A tryptophan in a surface loop is the landmark of this site on the target, a YdhG-like domain-containing protein. The binder facing it is a helical minibinder of 94 residues. Nothing here is measured: every structure and every effect on binding comes from computational prediction.

Target sequence: MQSSATSVQEYLESLPEDRREAITRVREIILKNLPTGIEETMNWGMISYEVPLEFYPDTYNKKPLLFAALASQKNHMAVYLSGIYCDEALREKFEMDYKASGKKMDMGKSCVRFKKLEHLPLDVIGWAIGAADMETFVLYTKESRKK

Starting binder: GLMNEEKRKLIEEMEKIVDAYAKRKGLSKLAEEYIEQMQLIIRILKEMEKEGKEKDYSPEMHRIKLYYFNQLLFTLAVFFDMFREEIEKMEEAQ

Predicted complex (target, then binder):
């Protein structure tokens, strides 16, 4: 019963204090903006935000659709924003708003890397999490199975 | 349809990378799970591309291909970030 909450809690407790504080703050922003139906769990060695198989079981790879993820890596922390990258307009707006924030930008494909919390524009991250709702995200992945 | 030529070429390059790591020993269990998932996604993308060439293209199919293409990029990026030390040791041994 407590396994998913305990697993995220155990992950956080395993981090050095500075990383735990930063990851916890970003996690709070994600949870505040997370679309209804997306669930937090530990998967892939990361805090993962997924569409439960109960809601959409027929994925091509038989895994829950991954909406977002948050991780502390050896040399940086990262937030992964799969939800907005299924929509080119959302992706472009995210990247434009991030640049406009004046914050340090270290972007790879579908991810933002950061070494300090102050490098991350939290309002822009929060927007990105909330920008694509679960029903729209699922619709993008659902239709090819039908014909 | 045409997932553009750049994306098709990149999928082929990622496949070569992923297949090379799939043959290596000594990776952690989590790293191996990443590799297996990436191989599956690559197969899915290739099958979708073949079907698009042989059947009517639809905007919905394009969006699904985009999701899995981005998942492949995401998973590969995380693979290199998370398992950097394992990968570097393997490359030095070669």
């Amino acid at each position: 019963m407590q396994s998913s909450a305990t697993s995220v809690q155990e992950y956080l407790e395993s981090l050095p204090e500075d990383r735990r504080e930063a990851i916890t703050r970003v996690r709070e922003i994600i949870l505040k903006n997370l679309p209804t139906g997306i669930e937090e769990t530990m998967n892939w060695g990361m805090i993962s935000y997924e569409v439960p198989l109960e809601f959409y079981p027929d994925t091509y790879n038989k895994k829950p659709l991954l909406f977002a993820a948050l991780a502390s890596q050896k040399n940086h922390m990262a937030v992964y924003l799969s939800g907005i990258y299924c929509d080119e307009a959302l992706r472009e707006k995210f990247e434009m708003d991030y640049k406009a924030s004046g914050k340090k930008m270290d972007m790879g494909k579908s991810c933002v890397r950061f070494k300090k919390l102050e490098h991350l524009p939290l309002d822009v991250i929060g927007w990105a999490i909330g920008a694509a709702d679960m029903e729209t995200f699922v619709l993008y992945t659902k239709e090819s199975r039908k014909k | 349809g045409l997932m553009n030529e750049e994306k098709r070429k990149l999928i082929e390059e990622m496949e070569k990378i992923v297949d090379a790591y799939a043959k290596r020993k000594g990776l952690s269990k989590l790293a191996e799970e990443y590799i297996e998932q990436m191989q599956l996604i690559i197969r899915i993308l290739k099958e979708m591309e073949k079907e698009g060439k042989e059947k009517d293209y639809s905007p919905e199919m394009h969006r699904i291909k985009l999701y899995y293409f981005n998942q492949l990029l995401f998973t590969l990026a995380v693979f290199f970030d998370m398992f950097r030390e394992e990968i570097e040791k393997m490359e030095e041994a070669q």

In the starting model, binder helix 2 lies against target Trp44, Tyr60 and Asn61, while helix 3 runs from target Tyr140 past Cys86 to Met46. Each mutant is built from the current lead, initially this starting design, and compared with it. All substitutions are in the binder.

## Mutant 1: hydrophobic changes along helix 3

Leu66Phe + Asn70Val + Val78Leu + Asp81Met makes predicted binding much weaker. Binder Asn70 originally hydrogen-bonds to the backbone of target Tyr85, and binder Asp81 to target His76. Removing those polar groups while enlarging two packing residues may spoil the fit, but the mutant cannot be placed reliably, so its contacts are unknown.

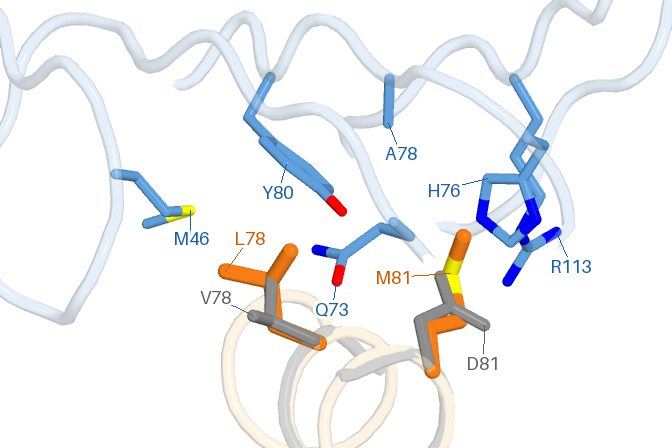
Asp81Met and Val78Leu are overlaid on the earlier pose, with old side chains gray, new ones orange, and target residues, including Met46, Gln73 and His76, blue. Only one of the repeated predictions is pictured each time, with dashes for its possible hydrogen bonds; the description keeps to bonds found in a majority of the models.

## Mutant 2: positions 68 and 70

With Tyr68Gln + Asn70Ile, predicted binding is much stronger, and this becomes the current lead. The binder shifts on the target. Its Tyr68 had leaned on target Tyr60 and bonded to that residue's backbone, whereas Gln68 brushes target Tyr140, Thr141 and Ser144. Binder Ile70 trades a hydrogen bond for packing against target Tyr85 and Cys86. The gain may owe as much to the new placement as to either side chain.

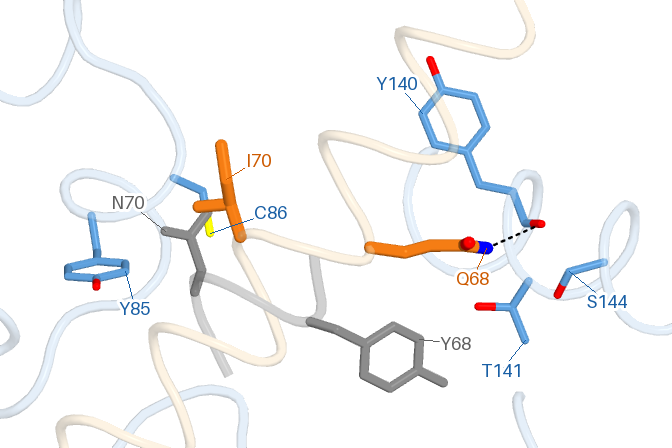
Tyr68Gln + Asn70Ile is shown in the new pose beside target Tyr85, Cys86, Tyr140, Thr141 and Ser144.

## Mutant 3: shorter or more polar side chains

Ile64Val + Leu72Lys + Ala77Ser + Glu85Asp gives much weaker predicted binding. In the lead, binder Ile64 rests on target Tyr140, and binder Leu72 on target Tyr60. Trimming one and charging the other could undermine both hydrophobic contacts, though no dependable pose emerges to confirm this.

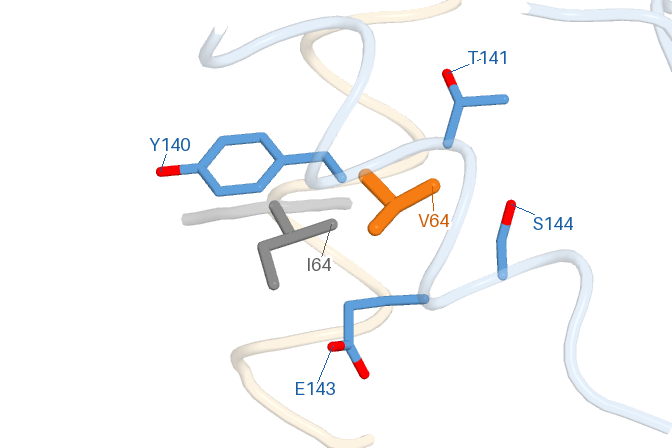
Ile64Val is overlaid on the earlier pose near target Tyr140, Glu143 and Ser144.

## Mutant 4: position 68 alone

The reversion Gln68Tyr weakens predicted binding. The tyrosine regains its hydrogen bond to the backbone of target Tyr60, but the pose shifts: binder Leu40 and Ile41 leave that residue, and binder Tyr67 leaves target Tyr140. In this background glutamine is preferred, perhaps because tyrosine draws the binder into a poorer placement.

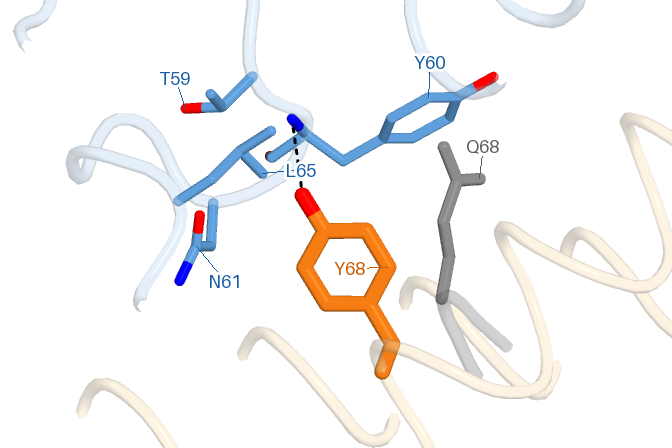
Gln68Tyr appears in the new pose with target Tyr60, Asn61 and Leu65.

## Mutant 5: positions 78 and 79

Predicted binding is weaker for Val78Met + Phe79Leu. Both positions keep their partners: target Met46, Leu66 and Tyr80 for residue 78, and target Trp44 for residue 79. The contacts do not clearly explain the loss, although flexible methionine and a smaller leucine may fit less snugly.

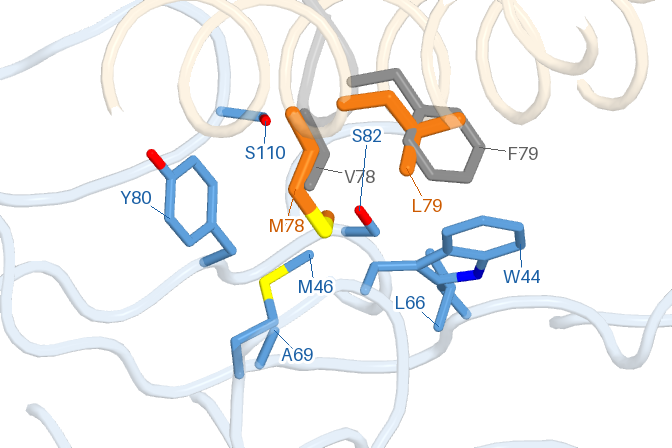
Val78Met + Phe79Leu faces target Trp44, Met46, Leu66 and Tyr80.

## Mutant 6: a ring at position 78

Val78Phe also yields weaker predicted binding. The ring keeps valine's partners and reaches target Trp44, but binder Ile70, Asp81 and Met82 lose their packing on target Cys86, Tyr80 and Ala71, respectively. Extra bulk probably disturbs the seating of the helix, which would also fit the mutants carrying leucine or methionine here.

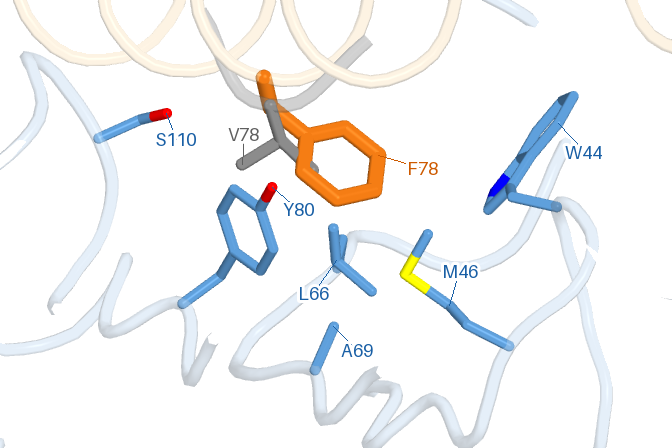
Val78Phe sits among target Trp44, Met46, Leu66 and Tyr80.

## Mutant 7: changes on helices 2 and 3

Glu33Met + Ile44His + Gln71Arg + Glu85Asp leaves predicted binding far weaker. Binder Gln71 had packed against target Phe137; in a shifted pose, Arg71 only grazes target Trp44 and Asn61. Binder Asp85 gains a salt bridge to target Lys74, but binder Arg63, Ile64 and Tyr67 lose contacts with target Tyr140. Arginine may be too long or too charged for this spot, though its effect is not isolated.

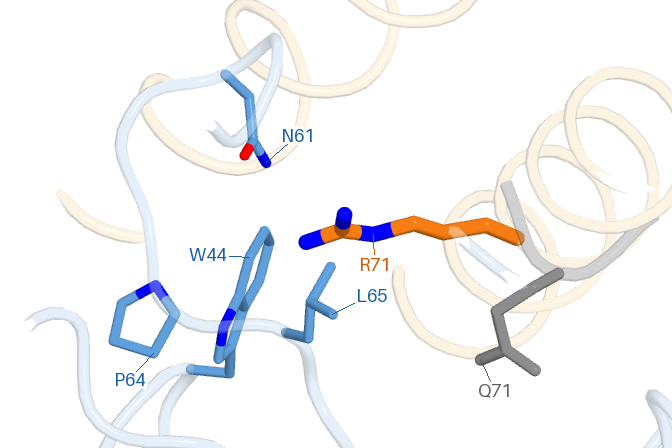
Gln71Arg is drawn in the new pose near target Trp44, Asn61 and Leu65.

## Mutant 8: a charge on helix 1

Leu10Glu alone makes predicted binding much weaker. The leucine packs against target Lys109, whereas glutamate scarcely meets it, and other packing on target Tyr60 and Tyr140 is lost. An acid near a lysine does not guarantee a salt bridge. Lysine also has a long hydrocarbon stem, which is probably what the leucine uses.

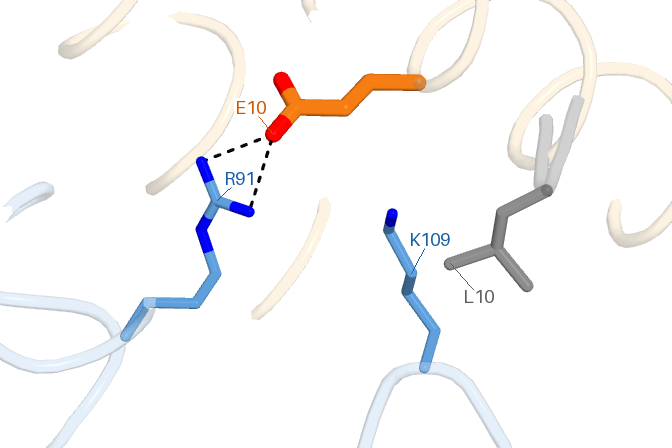
Leu10Glu is shown in the new pose with target Arg91 and Lys109.

## Mutant 9: position 77

Ala77Leu strengthens predicted binding and joins the current lead. Alanine hardly reaches target Ser110, while leucine packs against target Tyr85, Lys109 and Ser110. The larger hydrophobic side chain appears to fill unused space, in contrast to neighbouring position 78, where valine is already well engaged.

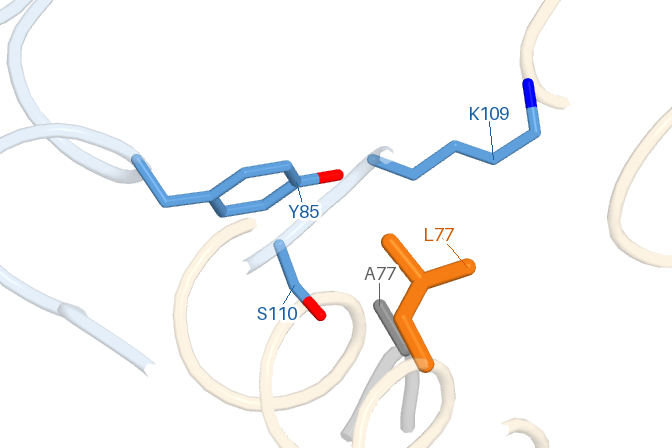
Ala77Leu lies beside target Tyr85, Lys109 and Ser110.

## Mutant 10: nonpolar swaps on helix 3

Ile70Val + Gln71Met + Leu73Met + Lys89Leu leaves predicted binding essentially unchanged, so the lead stays. Binder Val70 loses target Tyr85 as binder Met73 picks it up. Position 71 exchanges a bond to the backbone of target Leu66 and contact with target Phe137 for packing on target Ser82 and Cys86. Gains and losses plausibly cancel.

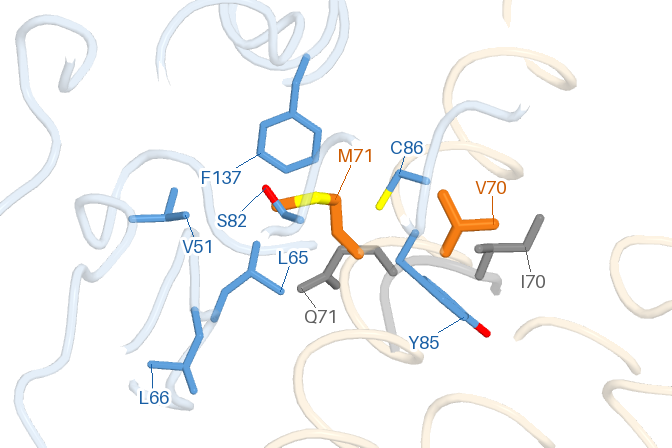
Gln71Met and Ile70Val appear with target Leu66, Ser82, Tyr85, Cys86 and Phe137.

## Mutant 11: positions 17, 52, 68 and 70

With Ile17Thr + Gly52Ala + Gln68Tyr + Ile70Asn, predicted binding is stronger, and all four pass into the current lead. This time binder Tyr68 packs against target Thr141, Ser144 and Arg145 instead of returning to target Tyr60. Binder Asn70 keeps isoleucine's partners, and the backbone of binder Ile64 gains a hydrogen bond to target Ser144.

Why does this differ from mutant 4? Binder Leu77 may now hold the pose, or Thr17 and Ala52, which make no stable target contact, may act through the binder's fold. No single substitution can be credited.

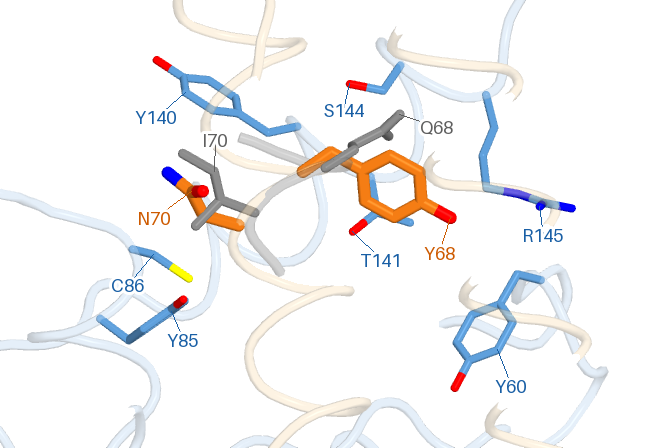
Gln68Tyr and Ile70Asn are shown with target Tyr85, Cys86, Thr141, Ser144 and Arg145.

## Mutant 12: three rings and a glutamine

Tyr67Arg + Tyr68Phe + Gln71Thr + Phe79Leu results in weaker predicted binding. Binder Tyr67 spans target Cys86, Thr136, Phe137 and Tyr140, of which arginine keeps only the last. The shorter Thr71 lacks glutamine's hydrogen bonds to target Thr141 and the Phe137 backbone. Binder positions 68 and 79 keep their partners, making 67 and 71 the likelier causes.

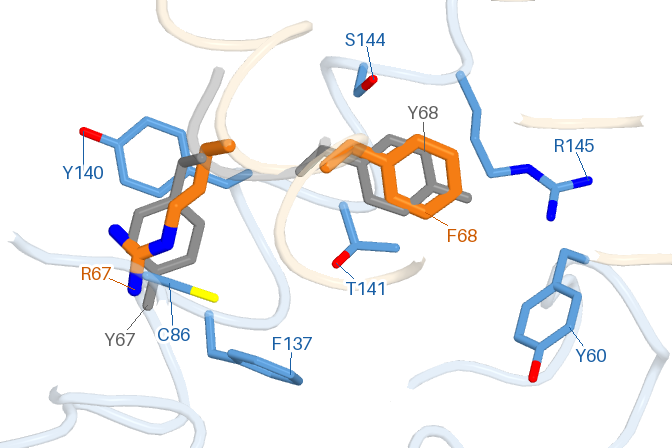
Tyr68Phe and Tyr67Arg face target Cys86, Phe137, Tyr140 and Arg145.

## Mutant 13: two histidines

For Gln37His + Phe74His, predicted binding is weaker. Binder His37 preserves the hydrogen bond to target Asn61. Binder His74 gains one to the backbone of target Ser110 but loses target Leu66, and binder Asn70, Leu73 and Leu77 come away from target Tyr85. A more polar ring seems a poor match for this largely hydrophobic patch.

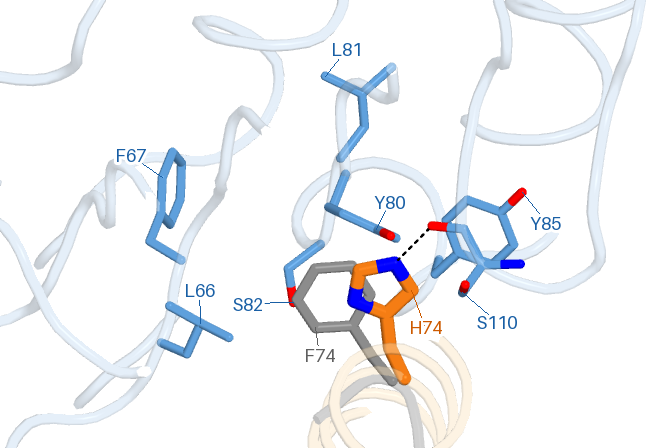
Phe74His is surrounded by target Leu66, Tyr80, Tyr85 and Ser110.

## Mutant 14: the face of helix 2

Gln37Phe + Leu40Phe + Ile41Glu + Glu51Tyr weakens predicted binding. Binder position 37 loses its hydrogen bond to target Asn61; position 41 supplies another but stops packing on target Tyr60. Binder Tyr51 replaces a salt bridge to target Lys147 with simple packing. The added rings apparently do not repay these losses.

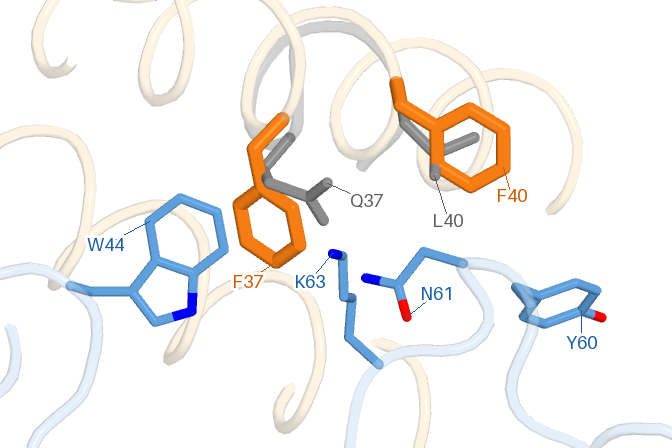
Gln37Phe and Leu40Phe lie by target Trp44, Tyr60, Asn61 and Lys63.

## Mutant 15: positions 73, 74, 78 and 86

Leu73Met + Phe74Met + Val78Gly + Glu86Ile produces far weaker predicted binding. Binder Met74 misses target Leu66, Tyr80 and Leu81, all reached by phenylalanine. Binder Gly78 bonds through its backbone to target Ser110 but has no side chain to cover target Met46, Leu66 and Tyr80. The hydrophobic centre is probably hollowed out, and glycine may also loosen the helix.

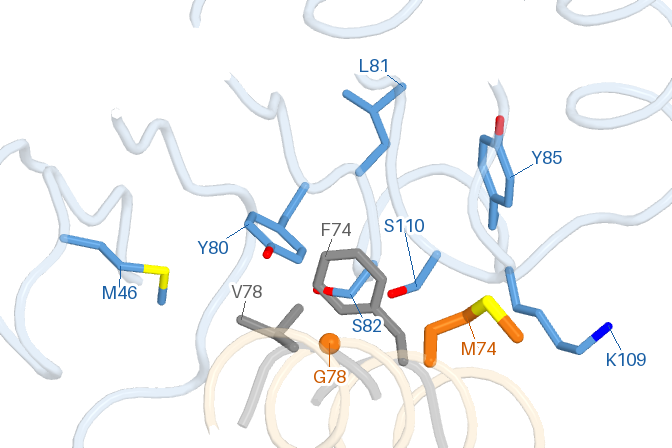
Phe74Met and Val78Gly appear with target Met46, Tyr80, Tyr85 and Ser110.

## Mutant 16: changes on all three helices

Lys7Tyr + Leu30Phe + Gln71Asn + Leu73Phe makes predicted binding weaker. Binder Phe30 touches more of the target's N-terminus than leucine does, but Phe73 loses target Tyr85. Binder Asn71, one carbon shorter than glutamine, drops the hydrogen bonds to target Phe137 and Thr141, suggesting that reach matters here.

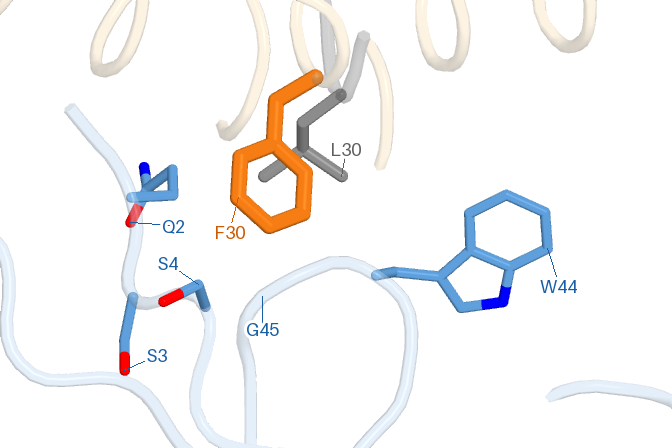
Leu30Phe sits near target Gln2, Ser3, Ser4, Trp44 and Gly45.

## What the predictions favor

The best design is mutant 11: GLMNEEKRKLIEEMEKTVDAYAKRKGLSKLAEEYIEQMQLIIRILKEMEKEAKEKDYSPEMHRIKLYYFNQLLFTLLVFFDMFREEIEKMEEAQ

Its predicted binding is much stronger than that of the starting design, and its interface is modelled with confidence. Because positions 68 and 70 revert, the net change is just Ile17Thr + Gly52Ala + Ala77Leu.

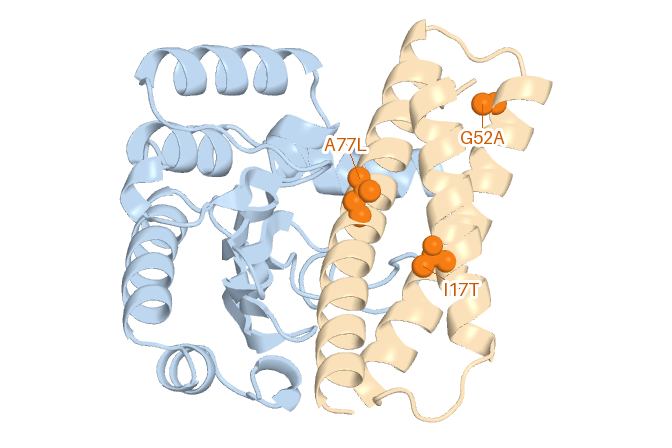
The final complex shows the target in pale blue and the binder in pale orange, with Ile17Thr, Gly52Ala and Ala77Leu as orange spheres.

The predictions favor a hydrophobic centre on binder helix 3: phenylalanine at 74 against target Leu66, Tyr80 and Tyr85, a compact valine at 78 beside target Met46, and leucine at 77 reaching target Tyr85 and Lys109. Binder Leu10 also covers that lysine. Single substitutions support the choices at 10, 77 and 78, while the case for 74 rests on combined changes.

Around this centre, the evidence is also mostly indirect. It favors an aromatic at binder position 67 near target Tyr140, and a glutamine at 71 long enough to bond to target Phe137 and Thr141. Binder Tyr34 and Phe79 offer rings to target Trp44, binder Gln37 bonds to target Asn61, and aliphatic residues at 40, 41, 44 and 72 cover target Tyr60. The choice at binder position 68 appears to depend on the pose.

The predictions argue against an acid at binder position 10 and extra bulk at 78 and, less certainly, against glycine at 78, a polar or non-aromatic residue at 74, and positive charge at 67, 71 or 72. They favor filling open space while preserving the packing already in place.